# Reading a Methionine and Arginine Surface: A Minibinder Against a PTS EIIB Domain

## The target and its site

The target is a PTS EIIB type-2 domain-containing protein from the Terrabacteria group, possibly one domain of a longer chain. EIIB domains belong to the bacterial phosphotransferase systems, which pass phosphate along a relay to sugars during their uptake.

Target sequence: MTSIHGGSIRKVVVACDAGMGSSVMLASQLRRELRGAPVIVEHHSIATIPDDADVVLCQLGLAGRARAGAPGSVVVGFRMFLGDPAVARVVAAVKQGGVVFGTPGS

The site centers on a loop, A18 to G21, and the helix that follows it, S22 to R32. Nearby lie R35, the strand residue Q59 and the loop residues F81 and L82. One part of this surface is nonpolar, with M20 and M25 prominent; another is strongly basic, with R31, R32 and R35.

The binder is an 80-residue helical minibinder.

Starting binder sequence: SQYGYKDYPGLSKKQKEEFRKDLIYLAFKAMEMIKEFMKDGEYNDDYKELVRVFKRRYNFMVKHGWAEGMEELREFFKLL

Modelled complex:
Amino acid sequence: MTSIHGGSIRKVVVACDAGMGSSVMLASQLRRELRGAPVIVEHHSIATIPDDADVVLCQLGLAGRARAGAPGSVVVGFRMFLGDPAVARVVAAVKQGGVVFGTPGS
Amino acid sequence: SQYGYKDYPGLSKKQKEEFRKDLIYLAFKAMEMIKEFMKDGEYNDDYKELVRVFKRRYNFMVKHGWAEGMEELREFFKLL
Repeated sequence: MTSIHGGSIRKVVVACDAGMGSSVMLASQLRRELRGAPVIVEHHSIATIPDDADVVLCQLGLAGRARAGAPGSVVVGFRMFLGDPAVARVVAAVKQGGVVFGTPGS
Repeated sequence: SQYGYKDYPGLSKKQKEEFRKDLIYLAFKAMEMIKEFMKDGEYNDDYKELVRVFKRRYNFMVKHGWAEGMEELREFFKLL
């Protein structure tokens, strides 16, 4: 999946392999920012990304693995757990409409 | 970053330094996020998970001697 319209996004998954809880932090922030939108936010390991994830947010270095494990999802890579422009674009698309493009590299 | 707490003993010297820097940074960020939940009165499941994450980070820092001089984190830990 290479793109999705914001109006079609129902589940956003933060996928991470780090054991320090960074995905919890990002998922919590996203839930606050998306409060009121008809969107569910979850956090999972790369190995357990659910089949119904519309958008997968992960660190750039994990994007290849996320694409392999979630071929039906739009994979968006980020560099920073807080304040990343790629994450902000997903939030904006959910709230305001627009297209989310997957991170290049496939 | 890609390493968990169980990986730490086996890391190289360079990887341990990166882990230390990352963990300290993430402890401060967790504290900042928890403070925002507290400011808004949002003591929900996300708040509870953030507190658990913060406490685990801080306790690991204490175990390894990385919390010395970090009074803001120490005082915040006592508050929770």

Binder residues Y5, F19, L23 and L26 met target M20, while M33 covered target M25 and L82. At the basic end, binder D40 and E42 paired with target R32, E42 also reached R35, and D46 paired with R31. Binder L50 and V53 lay along the target helix. Structures and outcomes alike are computed: nothing was tested at the bench, and each effect on binding is a model's prediction. Each substitution below was made on the working design, meaning the best one so far.

## The R32 edge and the N-terminal loop

Trial 1 was E36M, on binder helix 2. It was computed to be neutral, and the working design stayed as it was. E36 had only grazed target R32, and M36 sat just as loosely near R32 and Q29. With so little contact at stake, exchanging a charged side chain for a nonpolar one probably had little to act on.

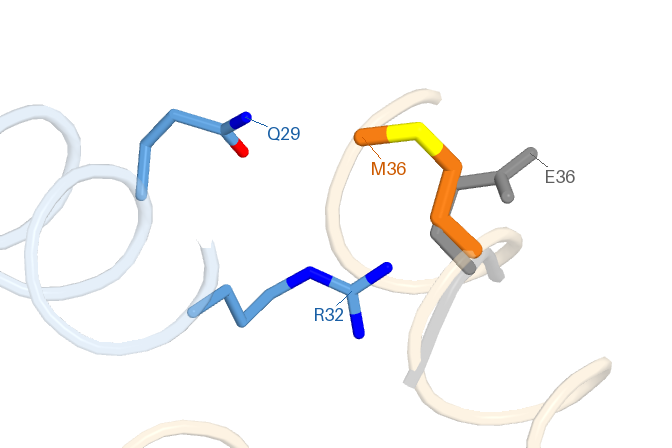
Trial 1, E36M, with the old side chain in gray, the new one in orange and target residues Q29 and R32 in blue. The close-ups each come from a single predicted structure, whose polar contacts are dashed; a bond that most other predictions lack is treated as absent in the text.

Trial 2 was G4H, in the binder's N-terminal loop. In silico it performed about as well as the working design, and it was not carried forward. G4 has no side chain and merely neared target G19. H4 added hydrogen bonds to the backbone of target D17 and G19 and contacts with A18 and G19. These extra contacts brought no predicted gain, perhaps because ordering a larger polar side chain offset them.

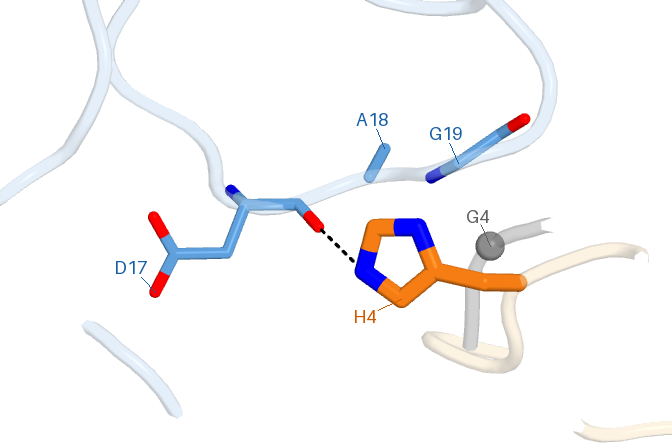
Trial 2, G4H, beside target residues D17, A18 and G19.

## Helix 3 near M20, and the loop beside G19

Trial 3 was R57W, on binder helix 3. It was predicted to leave the stability of the complex about the same, so R57 remained. R57 had made a hydrogen bond to the backbone of target M20. W57 gave that up and lay against target G21, S22 and M25 instead, while binder L26 gained contact with M25 and M33 with Q29. The likeliest reading is a trade, with nonpolar contact replacing a polar bond.

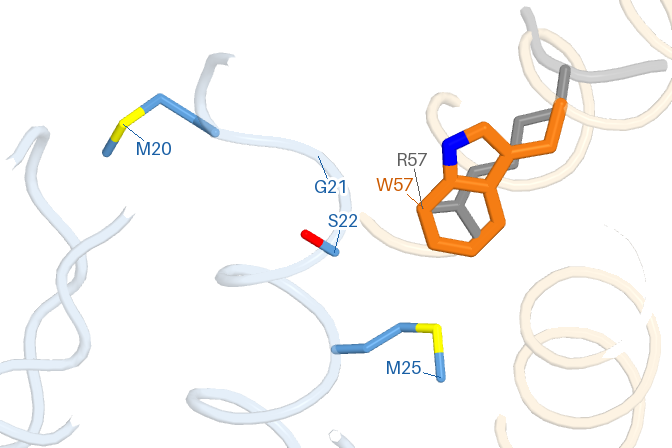
Trial 3, R57W, with target residues M20, G21, S22 and M25.

Trial 4 was G4S, back in the N-terminal loop. It neither outperformed nor underperformed the working design in silico, and it was set aside. S4, like G4, came only marginally close to target G19. A small hydroxyl that finds no firm partner would be expected to change little.

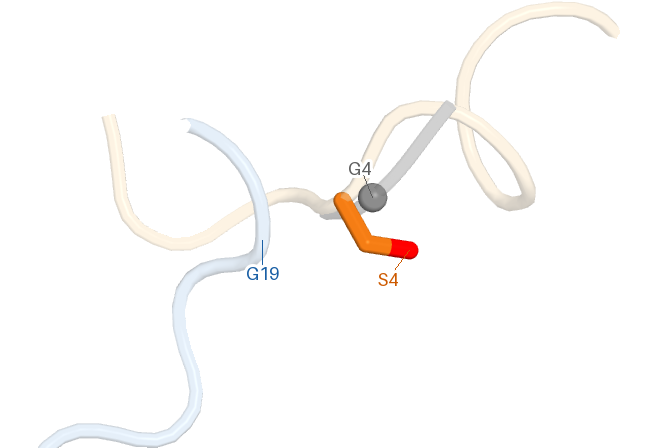
Trial 4, G4S, beside target residue G19.

## From the basic end outward

Trial 5 was F37R, on binder helix 2. It was predicted to stabilize the complex, and R37 became part of the working design. F37 had lain against target R32. R37 kept that contact and added a hydrogen bond to the backbone of target S28, although it also brought a positive charge close to that of R32. Binder L26 lost its contact with M20. The new hydrogen bond may have outweighed the like charges, in a region where binder acids are also close by.

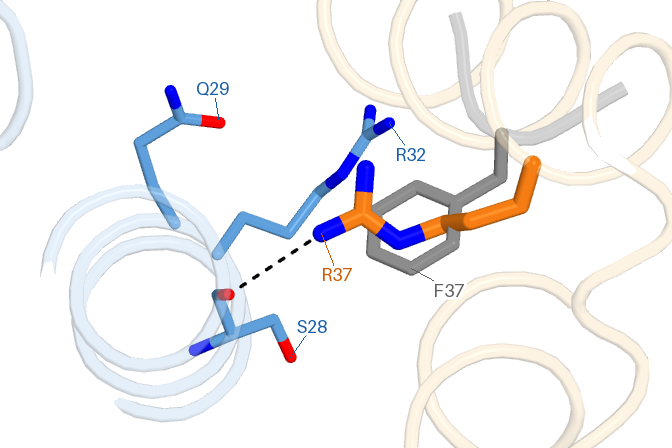
Trial 5, F37R, with target residues S28, Q29 and R32.

Trial 6 was N59D, on binder helix 3. Its computed effect was negligible, and N59 was kept. Neither N59 nor D59 had a lasting contact with the target, so the added negative charge had no close partner there.

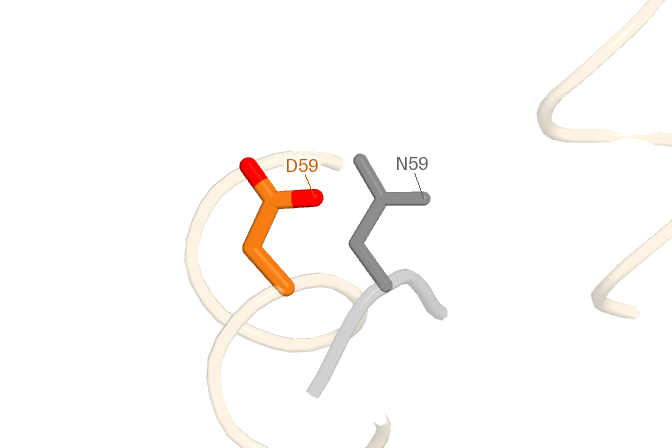
Trial 6, N59D, at a binder position with no target residue close enough to draw.

Trial 7 was Q2N, near the binder's N-terminus. It was computed to be unfavorable, and Q2 stayed. Q2 had only brushed target A18, and the shorter N2 lost even that, while binder V53 gained contact with M25. Such small changes do not really explain the predicted loss.

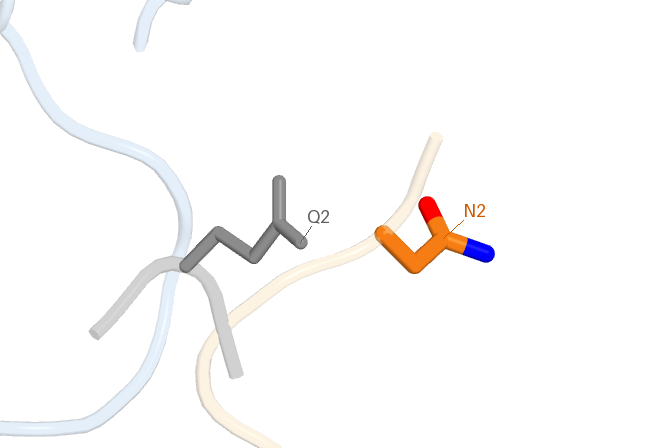
Trial 7, Q2N, with the old binder laid onto the new pose and no target residue close enough to draw.

## The S28 and R31 face

Trial 8 was D46I, on binder helix 3. It was predicted to destabilize the complex severely, and D46 was retained. D46 had touched target S28 and formed a salt bridge with R31. With I46 the model could not settle on a reliable arrangement, so no new contacts can be read. Isoleucine has no charge to pair with R31, which plausibly accounts for at least part of the damage.

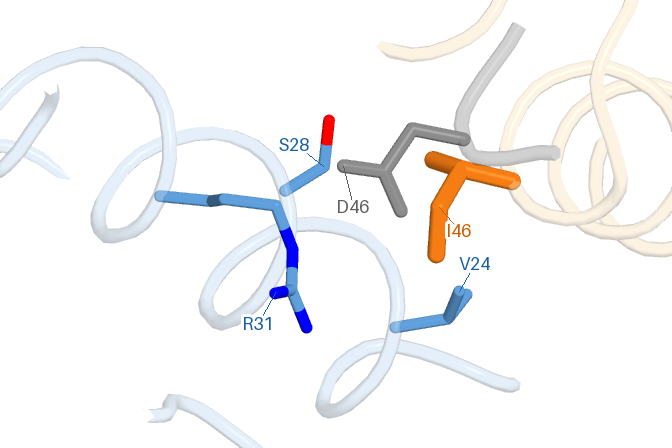
Trial 8, D46I, with target residues V24, S28 and R31.

## Around M25, with returns to positions 4 and 36

Trial 9 was M33V, on binder helix 2. It underperformed the working design in silico, and M33 was kept. M33 had lain against target M25. V33 still did, and also met Q29; elsewhere, binder D22 and L26 gained M20 and R37 bonded to S28, but A30 lost M25. Valine is shorter than methionine, so a poorer fill of this nonpolar area is a reasonable inference, though the contact list alone does not show it.

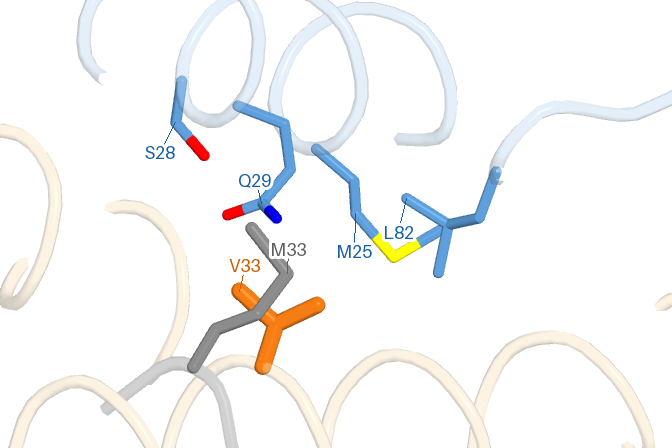
Trial 9, M33V, with target residues M25, S28, Q29 and L82.

Trial 10 was G4S again, this time with R37 in the background. Once more it was predicted to make no real difference, and G4 remained. S4 was loosely near target A18 and G19, where G4 had approached G19 alone, and binder L26 regained contact with M20. The serine again found no firm partner, consistent with its small effect.

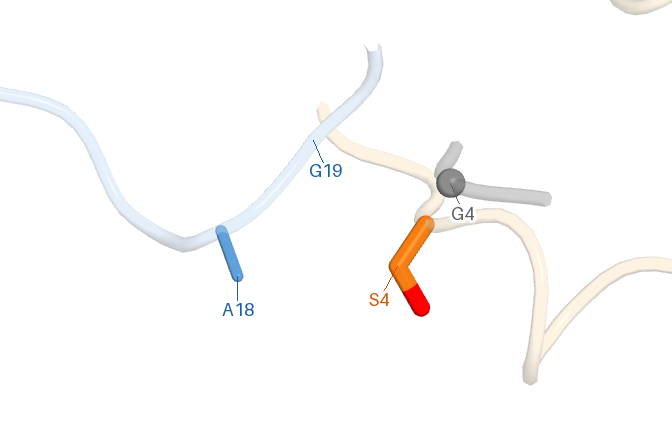
Trial 10, G4S on the design carrying R37, with target residues A18 and G19.

Trial 11 was A30R, on binder helix 2. It was computed to be highly unfavorable, and A30 stayed. The small A30 had rested against target M25. For R30 the model gave no dependable placement, so its contacts are unknown. A long, charged side chain is a poor substitute for a small nonpolar one beside a methionine, and both size and charge may have contributed.

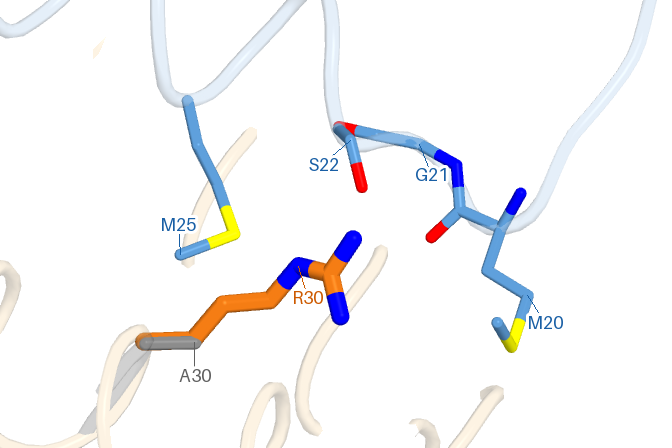
Trial 11, A30R, with the variant laid onto the earlier design's pose near target residues M20, G21, S22 and M25.

Trial 12 was E36D, at the R32 edge. It matched the working design in silico and was not adopted. With R37 present, E36 formed a salt bridge with target R32, and the shorter D36 formed one too. Keeping the negative charge and its partner fits the lack of a predicted change.

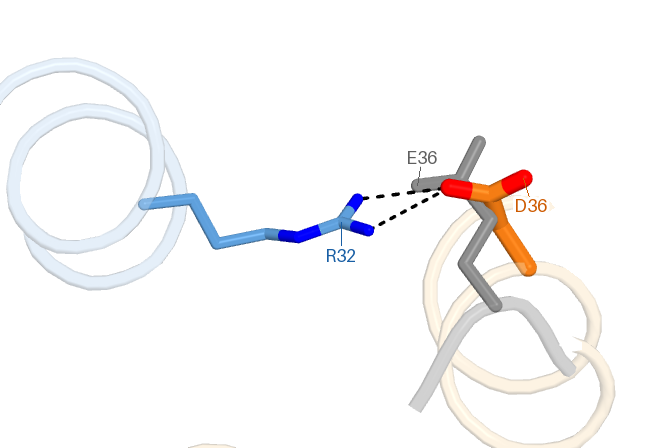
Trial 12, E36D, with target residue R32.

Trial 13 was M33R, returning to the contact with M25. It was predicted to be strongly destabilizing, and M33 was kept. M33 had lain against target M25; for R33, no trustworthy position emerged. Arginine is long like methionine but carries a charge, which is likely costly against a nonpolar neighbor.

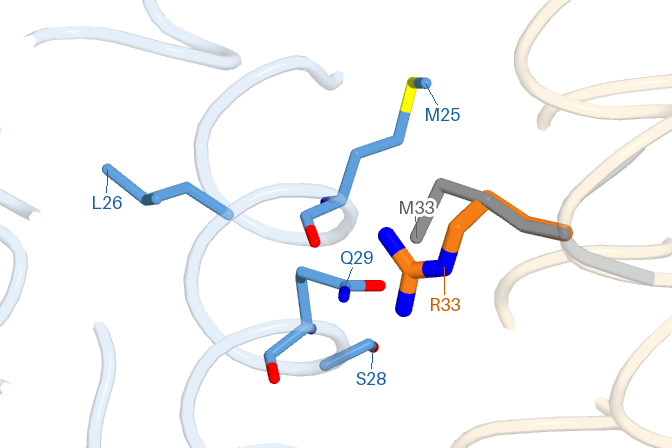
Trial 13, M33R, with the variant laid onto the earlier design's pose near target residues M25, L26, S28 and Q29.

## A loop away from the surface, and helix 3 near M20

Trial 14 was W66Y, in a binder loop. It outperformed the working design in silico, and Y66 was carried forward. Neither W66 nor Y66 had a steady contact with the target. Elsewhere, binder M33 gained Q29 and V53 gained M25, while L23 lost M20. These mixed shifts do not establish a cause, and an effect within the binder itself is possible but not shown.

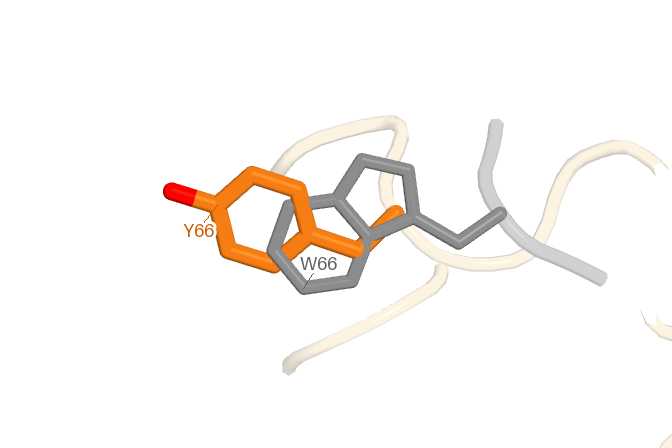
Trial 14, W66Y, at a binder position with no target residue close enough to draw.

Trial 15 was R57M, on binder helix 3. It was computed to be favorable, and M57 joined R37 and Y66 in the working design. R57's hydrogen bond to the backbone of target M20 disappeared, and M57 itself only skimmed M20 and M25. Meanwhile binder D22, L23 and L26 all gained contact with M20, although Y5 lost G19 and M33 lost both Q29 and L82. A flexible nonpolar side chain may suit the neighborhood of two methionines better than a charged one. The bulkier W57 had been neutral, but on an earlier background, so the two are not a strict comparison.

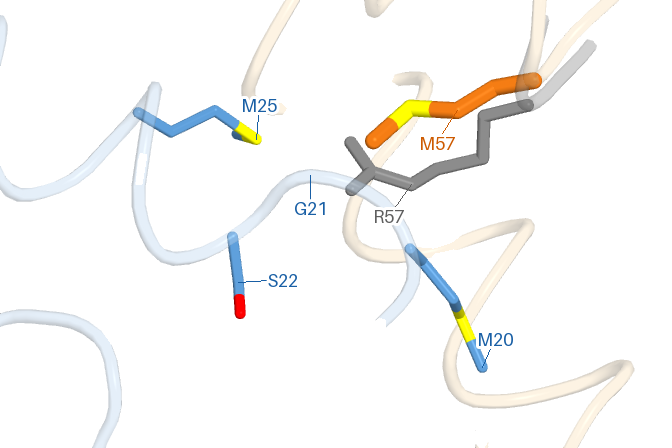
Trial 15, R57M, with target residues M20, G21, S22 and M25.

## R31 revisited

Trial 16 was D46Q, on binder helix 3. It was predicted to weaken the complex, and D46 was kept. D46's contact with target S28 and salt bridge with R31 gave way to a hydrogen bond with S28 and uncharged contact with R31. Binder R37 also gained a hydrogen bond to S28, and E49 one to H43. Glutamine is polar but neutral, so losing the charge pairing is the likely reason that these additions did not compensate.

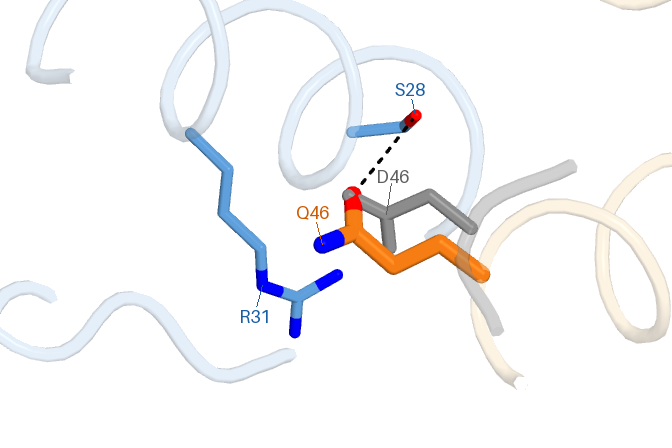
Trial 16, D46Q, with target residues S28 and R31.

## The contacts around M20

Trial 17 was Y5N, on binder helix 1. It was computed to be unfavorable, and Y5 stayed. Y5 had lain firmly against target M20, whereas N5 only came near G19 and M20. Asparagine is smaller, more polar and not aromatic, so it probably offers M20 too little nonpolar surface.

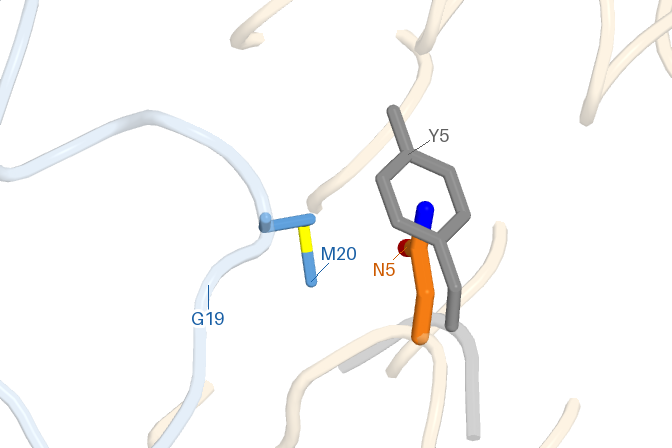
Trial 17, Y5N, with target residues G19 and M20.

Trial 18 was L26W, on binder helix 2. It underperformed in silico, and L26 was retained. L26 had touched target M20, S22, M25 and F81. W26 kept the last three and added L82, but lost M20. The larger aromatic ring may be too bulky to keep every neighbor that leucine reached.

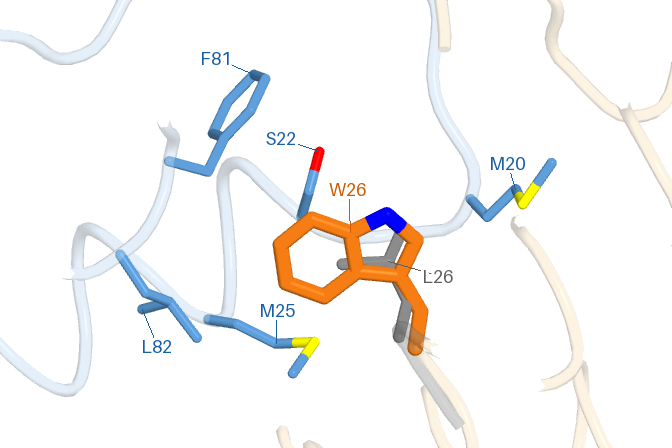
Trial 18, L26W, with target residues M20, S22, M25, F81 and L82.

The overall best was therefore the design carrying F37R, W66Y and R57M, computed to be far more favorable than the start.

Final binder sequence: SQYGYKDYPGLSKKQKEEFRKDLIYLAFKAMEMIKERMKDGEYNDDYKELVRVFKRMYNFMVKHGYAEGMEELREFFKLL

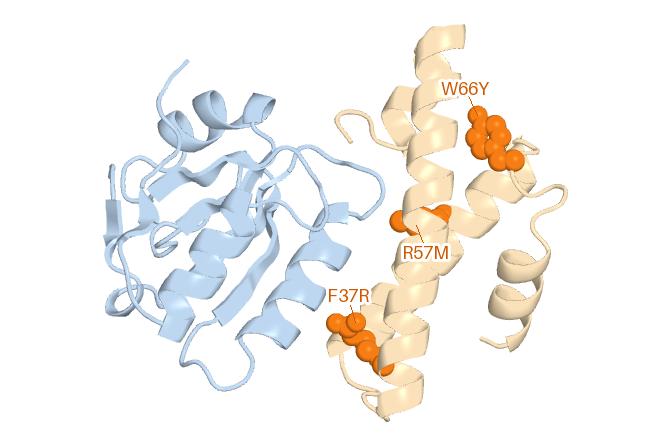
The whole final complex, with the target in pale blue, the binder in pale orange and the side chains that differ from the start as orange spheres.

## What this target wants from a binder

The predictions favor a nonpolar group around target M20 and M25. In the final model, binder Y5, F19, L23 and L26 meet M20, while L26, A30, M33, L50 and V53 meet M25. Where substitutions probed this group, the original side chains held up best: an aromatic at position 5, leucine at 26, a small residue at 30 and a long, uncharged one at 33. Arginine at 30 or 33 was predicted to be especially harmful. F19, L23, L50 and V53 were never varied, so their importance is inferred from contacts alone.

At the basic end, the predictions favor acids facing the target's arginines. D46 is the best supported: a neutral polar replacement was predicted to cost binding, and a nonpolar one to cost far more. Position 36 tolerated either acid, and even methionine on the starting background. D40 and E42 also pair with arginines but went untested. A positive charge is not always excluded here, since R37 was predicted to help while bonding to the backbone of S28.

Position 57 favored methionine in its final setting, which suggests that the original hydrogen bond to M20's backbone was dispensable. Position 4 accepted glycine, serine or histidine with little predicted difference; in the final model its backbone bonds to that of A18, which may be why the side chain matters little. Q2 and Y66 are best kept as well, though their contacts do not explain why. For this surface, then, the predictions favor fitted nonpolar side chains over the methionines and acids opposite the arginines, and they warn against placing charge beside M25 or removing it opposite R31.